# A minibinder against a bacterial DUF3368 domain-containing protein

Target sequence: MNESTVKGRIVSNTGPIIALMIISKLGILRELFDEVVIPHEVHQELLQGKSVENFMNLMRITIYEQEKWIKIQDLQTSLNPALKGMLDIGEASVIQLASDIKPDFVLIDERKARKIARSMYGLKVVGTARILVEAKKRGLIQTVKDLLDEMRAGGYWIGDTIVQQILKEAGE

Starting binder, 68 residues: MTFLEKIAEEFKKMYGLTDEEIEEVVEEWKKAFSKKYSYGSEDEEDSDESLEEIVEDDKKDWNKVMGQ

Predicted structure:
């Protein structure tokens, strides 16, 4: 049981990818996993004004052009209509893709999507908090607290209860 | 320069925005981002996982895959 020699495959939602990029720590995923996969992203989920949509698109394009080690993969099967009815298209696509390719984990922070992934699809779920704690254990980061503060300042909503639990596990 | 600052400068240049205009776009984007993606939201109705259990449940899944 040596975690440094077996890394695995993870399928990620867009939110955690952006959150990790905001704090300049997206490379943690490369260190923890052999393969990081995201489903091909669909633009029409945004309900904001045109400038917010274009800002988000520039961000995604920039990440994917810089981080070519992240694999972008199309769904092998049509997106299940029941899944679309329960979750936004990004979350549904993560779960559908994971059902198709059977990764070791899915990276999802949203509670409803996590429940569906685990209870209906038997998937193993980790969130951004687990990524940070495991990165600290491996010496990839020194403190989790500073990075959480940066994520929140960058617009990633993290509940106070989660922050307290993350810091407790990290020994901070 | 942070990633967000770099994107903001590029977007400002691309669209010919003032400093005040790009600040508004970034703040509007942050609101949309936090609304669309959240971690530990207490307002999700369908979850029977308590907020305290989120961290522990992820640990269990991690250990099951990685070393248990």

## The site

The binder began as three helices, with a long loop between the second and third. Helices 1 and 2 covered a hydrophobic patch around target I18, I22, F55 and M59. The loop ran along target G155–G159, and helix 3 passed the basic target residues R111, R114, R118 and R130.

All structures and binding effects here were computed, and none was measured. Each variant was built on the current lead and compared with it. Swaps are always in the binder, and the residues they touch are the target's.

## The outer helices

In A8V/D57N, the original residues only grazed target F55 and R118, respectively. The predicted effect on binding was neutral. V8 packed against F55 and the N57 backbone hydrogen-bonded to R118, but these additions apparently mattered little.

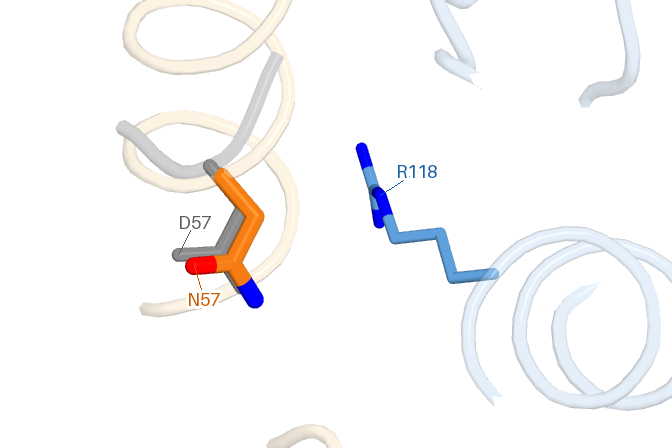
D57N beside target R118, with the old side chain gray, the new one orange and target residues blue. Throughout, dashed lines are the polar contacts of just the one model drawn; the text goes by what most predictions agree on, which may be fewer bonds.

A8L/S50M replaced the same alanine and a serine that brushed target R111. The variant showed reduced binding in the model. L8 reached F55 while binder V26 lost it, and M50 remained peripheral. Leucine may have crowded a spot where valine fitted.

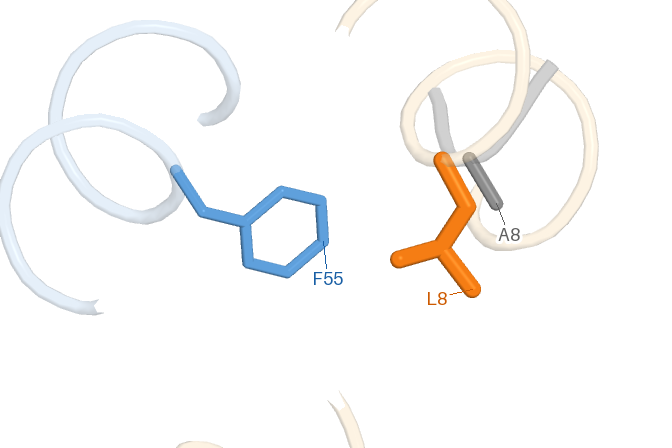
A8L beside target F55.

E10W/D58W changed a glutamate resting on target L58 and an aspartate that formed salt bridges with R114 and R118. Predicted affinity stayed about level with the current lead. W10 moved to T62, and W58 lay against V125–G127, R130 and I162, perhaps offsetting the lost bridges with packing.

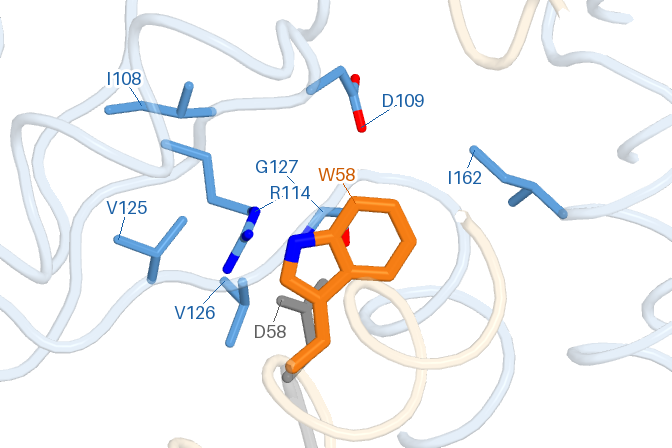
D58W among target R114, V125–G127 and I162.

F33A/D58Q altered that aspartate again, along with a phenylalanine packed on target I18, I22, G155 and Y156. The pair was computed to have little effect. A33 made scant contact, and Q58 lost the salt bridges but kept its hydrogen bond to the G127 backbone. New contacts elsewhere, including binder K36 with target D88, may have compensated.

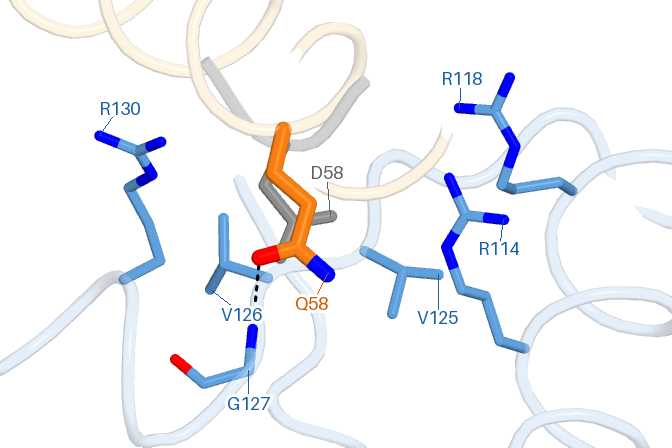
D58Q with target R114, R118, G127 and R130.

Before L51E/K59L, the leucine sat among target R111, T161 and I162, and the lysine lay on R130. The variant showed weaker predicted binding. E51 hydrogen-bonded to T161 and the nearby backbone, while L59 stayed on R130. The contacts did not explain the decline.

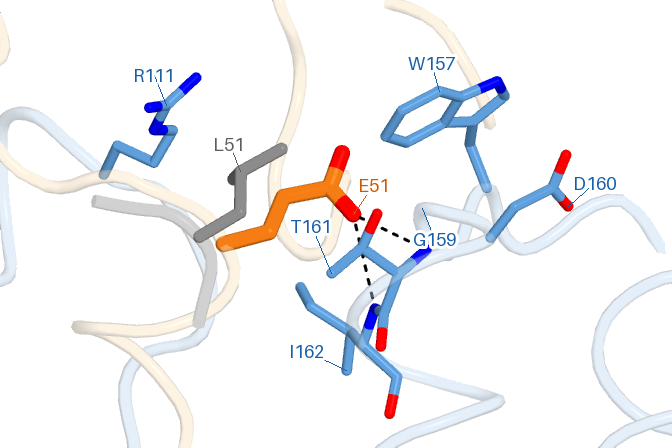
L51E near target R111, T161 and I162.

## The central loop and adjoining helices

S38G/D46N replaced a serine packed on target W157 and an aspartate with no stable contact. Predicted affinity rose, and this variant became the current lead. N46 stayed free, but the G38 backbone hydrogen-bonded to E110. Binder Y39 gained hydrogen bonds to D109 and T128, and binder G40 to W157, although some other loop contacts went. Glycine's flexibility may have let the loop settle, but neither swap was tested alone.

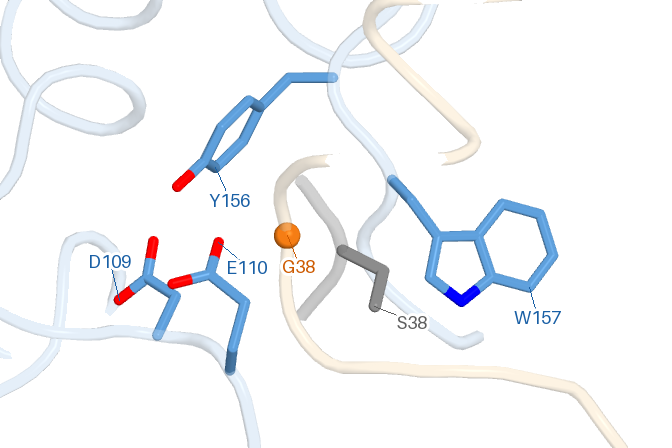
S38G near target D109, E110 and W157.

D48S/E49Q removed two acids, the first without a steady partner and the second bonded through its backbone to target R111. No effect on binding was predicted. S48 hydrogen-bonded to K115, and Q49 kept the backbone bond, which needs no charged side chain.

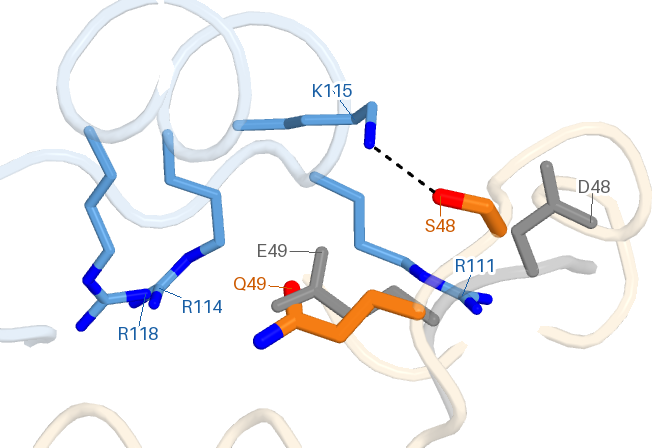
D48S/E49Q with target R111, R114, K115 and R118.

In E45D/D58N, E45 had no lasting contact, while D58 bridged to target R114 and R118. The variant showed essentially unchanged binding in the model. D45 remained free and N58 retained only packing on V126. New salt bridges, from binder K36 to target D88 and binder D48 to target K115, possibly made up the difference.

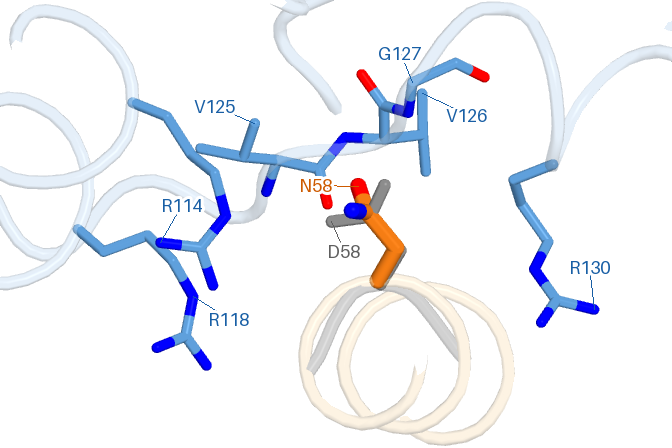
D58N with target R114, R118 and V126.

L4I/S50R changed a leucine on target F55 and the serine at the edge of R111. Affinity was expected to stay near that of the current lead. I4 shifted to I22 and G154, exchanging one packing site for another. R50 came close to the like-charged K115 without evident cost.

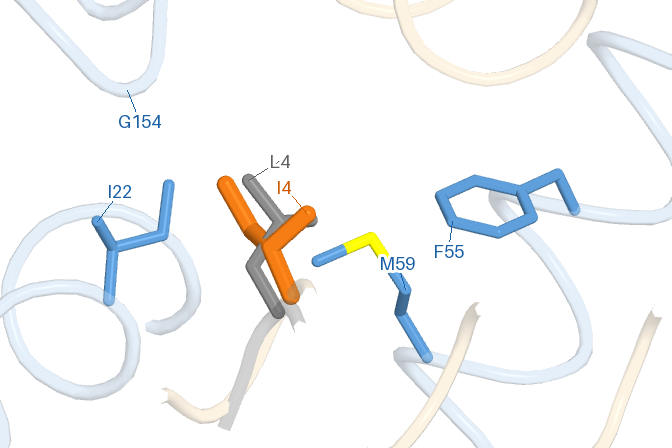
L4I among target I22, F55, M59 and G154.

S34P/Y39M replaced a serine paired backbone to backbone with target G155, and a tyrosine that packed on I158 and I162 and hydrogen-bonded to D109, T128 and A129. The prediction was unfavorable. M39 kept much of the packing but lost those hydrogen bonds. P34, lacking an amide hydrogen, only packed on G155 and W157. Either loss could have been responsible.

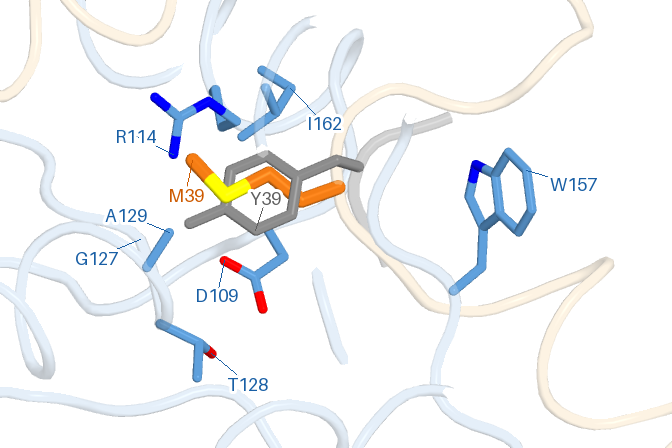
Y39M near target D109, T128, A129 and I162.

## Helices 1 and 2 at the hydrophobic patch

W29F/S41N changed a tryptophan set among target I18, I22, V52, F55, M56 and M59, and a serine grazing W157. The variant showed improved predicted binding and became the current lead. F29 kept I22, F55, M56 and M59, and N41 packed on W157. Binder F3, E28 and F33 gained target I22, V52 and A19, respectively. The smaller ring may have let its neighbors close in, though N41 could also have contributed.

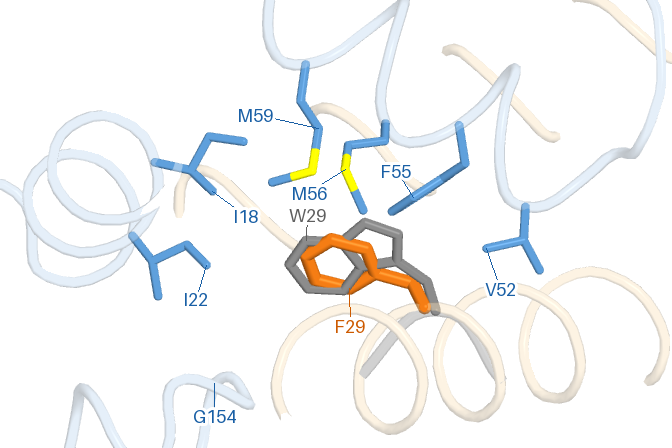
W29F among target I22, F55, M56 and M59.

In E28L/F33I, the glutamate had rested on target V52, and the phenylalanine on I18, A19, G155 and Y156. Predicted affinity fell far below the current lead. L28 hardly reached the target, I33 lost A19, and binder F3 and F29 both left I22. The patch seemed to loosen, but since F33A had been tolerated earlier, losing the ring was not a sufficient explanation.

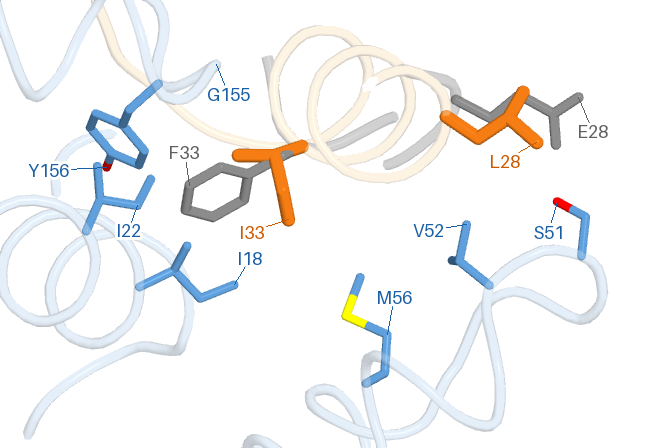
E28L/F33I near target I18, V52, G155 and Y156.

L4R/A8L replaced two residues that both touched target F55. The computed effect was unfavorable. R4 moved to M59 and the G154 backbone, and L8 stayed on F55. Binder V26 again lost F55, consistent with crowding by leucine.

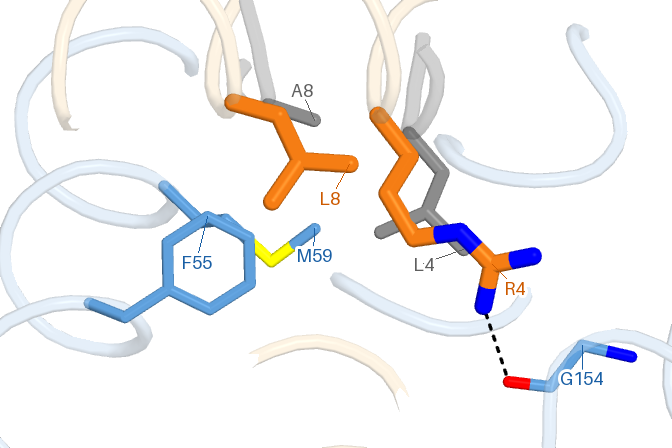
L4R/A8L with target F55, M59 and G154.

F3I/E52G changed a ring spanning target M21, I22, M59, T62 and I63, and a glutamate lying on T161 and Q165. The variant showed greatly reduced binding in the model. I3 reached only M21 and S24, G52 kept little contact, and binder E49 lost its links to the target's arginines. Both sites lost packing, and glycine may also have destabilized helix 3.

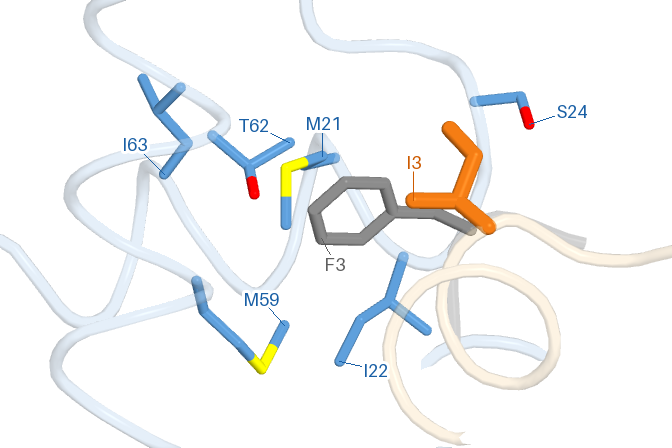
F3I near target M21, S24, M59 and I63.

Before K30I/Y37I, the lysine hydrogen-bonded to the backbone of target A153, and the tyrosine packed on G15 and Y156. Predicted affinity dropped below the current lead. I30 could not make the lysine's bond, and I37 lost Y156. Binder G38 and Y39 also lost hydrogen bonds, suggesting a less firmly seated loop.

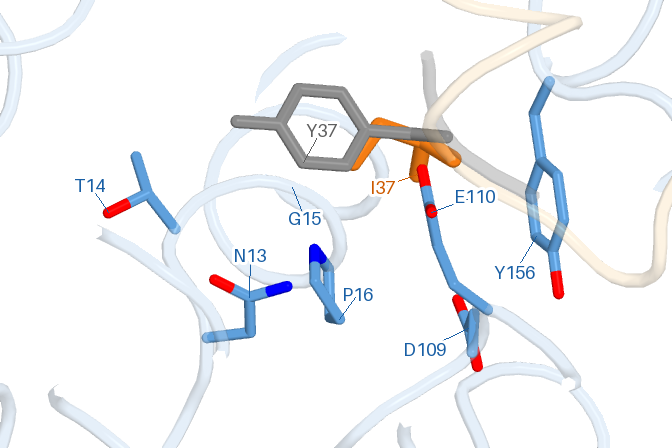
Y37I near target G15 and Y156.

## The basic face and flanking contacts

E44R/V65A replaced a glutamate salt-bridged to target R111 and a valine on D104, F105 and K124. The change was predicted to hurt binding. R44 had no steady contact, and A65 lost D104. Reversing a charge beside an arginine was a plausible cause, as was the thinner packing.

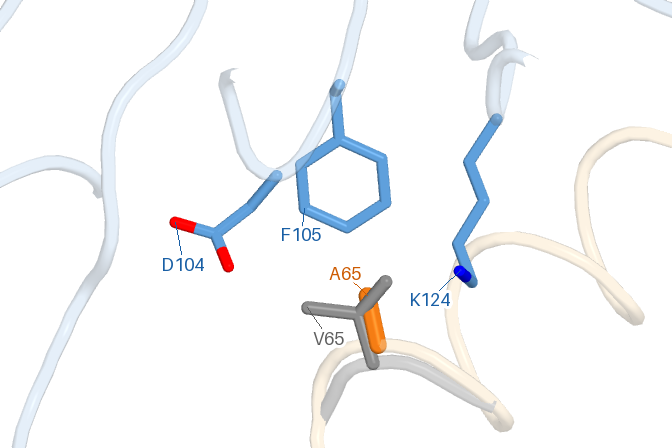
V65A with target D104, F105 and K124.

A8L/D58L changed the alanine on target F55 and the aspartate bridging R114 and R118. The variant showed lower modelled affinity. L58 lay against Q165, away from the aspartate's partners, and L8 again took F55 as binder V26 lost it. Other swaps at 58 had been tolerated, whereas every A8L variant declined, so suspicion fell on L8 without isolating it.

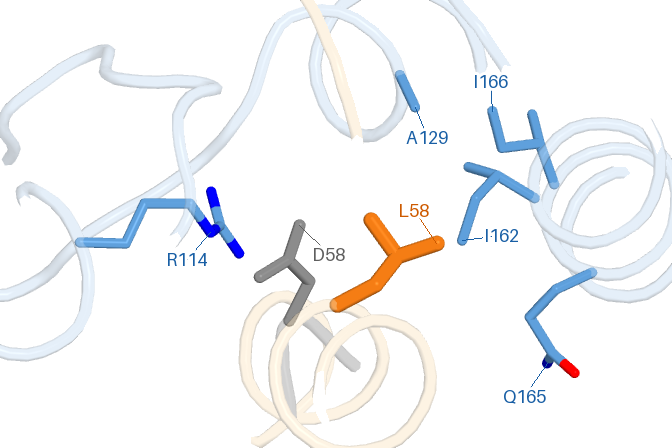
D58L near target R114, I162 and Q165, with the old binder laid onto the new pose.

E10K/L51E replaced the glutamate on target L58 and the leucine among R111, T161 and I162. Predicted affinity held roughly level with the current lead. K10 still packed on L58, while E51 hydrogen-bonded to T161 and formed a salt bridge with R111. The earlier decline with L51E may therefore have reflected K59L or the different surrounding loop.

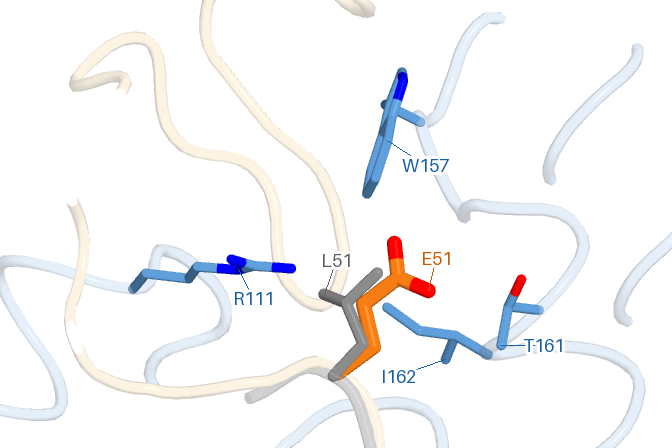
L51E with target R111, T161 and I162.

F29V/Y39K changed the ring on target I22, F55, M56 and M59, and the tyrosine bonded to the T128, A129, W157 and G159 backbone. The predicted effect was unfavorable. V29 touched only V52 and F55, and K39 had no stable contact. Binder G38 and N41 also lost their partners, suggesting that the loop had lifted away.

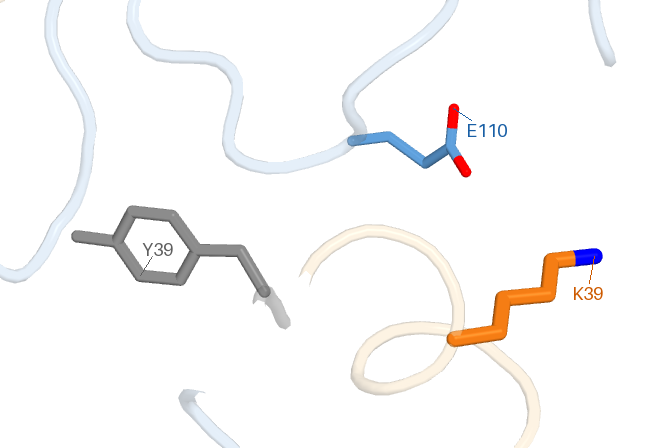
Y39K near target E110, with the old binder laid onto the new pose.

## The resulting complex

The best design carried W29F, S38G, S41N and D46N. It was predicted to bind far better than the starting binder, with a confidently modelled interface.

Final sequence: MTFLEKIAEEFKKMYGLTDEEIEEVVEEFKKAFSKKYGYGNEDEENSDESLEEIVEDDKKDWNKVMGQ

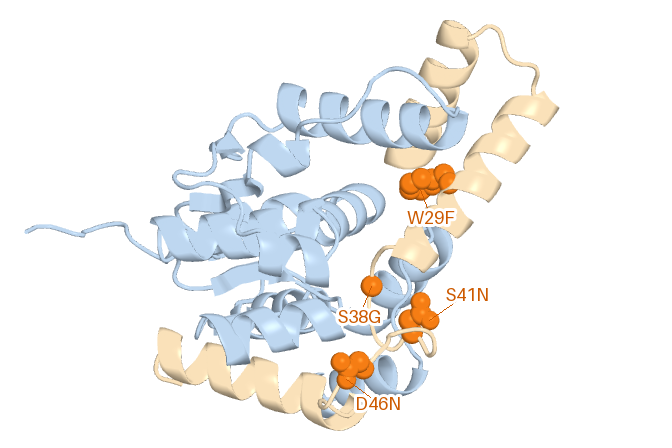
The final complex, with the target pale blue, the binder pale orange and the changed side chains shown as orange spheres.

## What the target wants

Because swaps came in pairs, these preferences are inferences. On the patch around target F55 and M59, the predictions favored phenylalanine at binder positions 3 and 29, supported by I7, F11 and a small residue at 8. In the loop, they favored tyrosines at 37 and 39 around a glycine at 38, with backbone pairing to target G155–G159. N41 and N46 accompanied the gains.

Acidic binder residues suited the basic face, with E44 beside target R111, although the charges at 48, 49 and 58 were individually replaceable in the variants tried. Binder W62 and V65 covered target F105, but W62 was never varied.

The predictions disfavored variants with leucine at 8, smaller aliphatic residues replacing F3, F29 or Y37, or any tested replacement of Y39. The same held for proline at 34, arginine at 44, glycine at 52 and the E28L/F33I pair.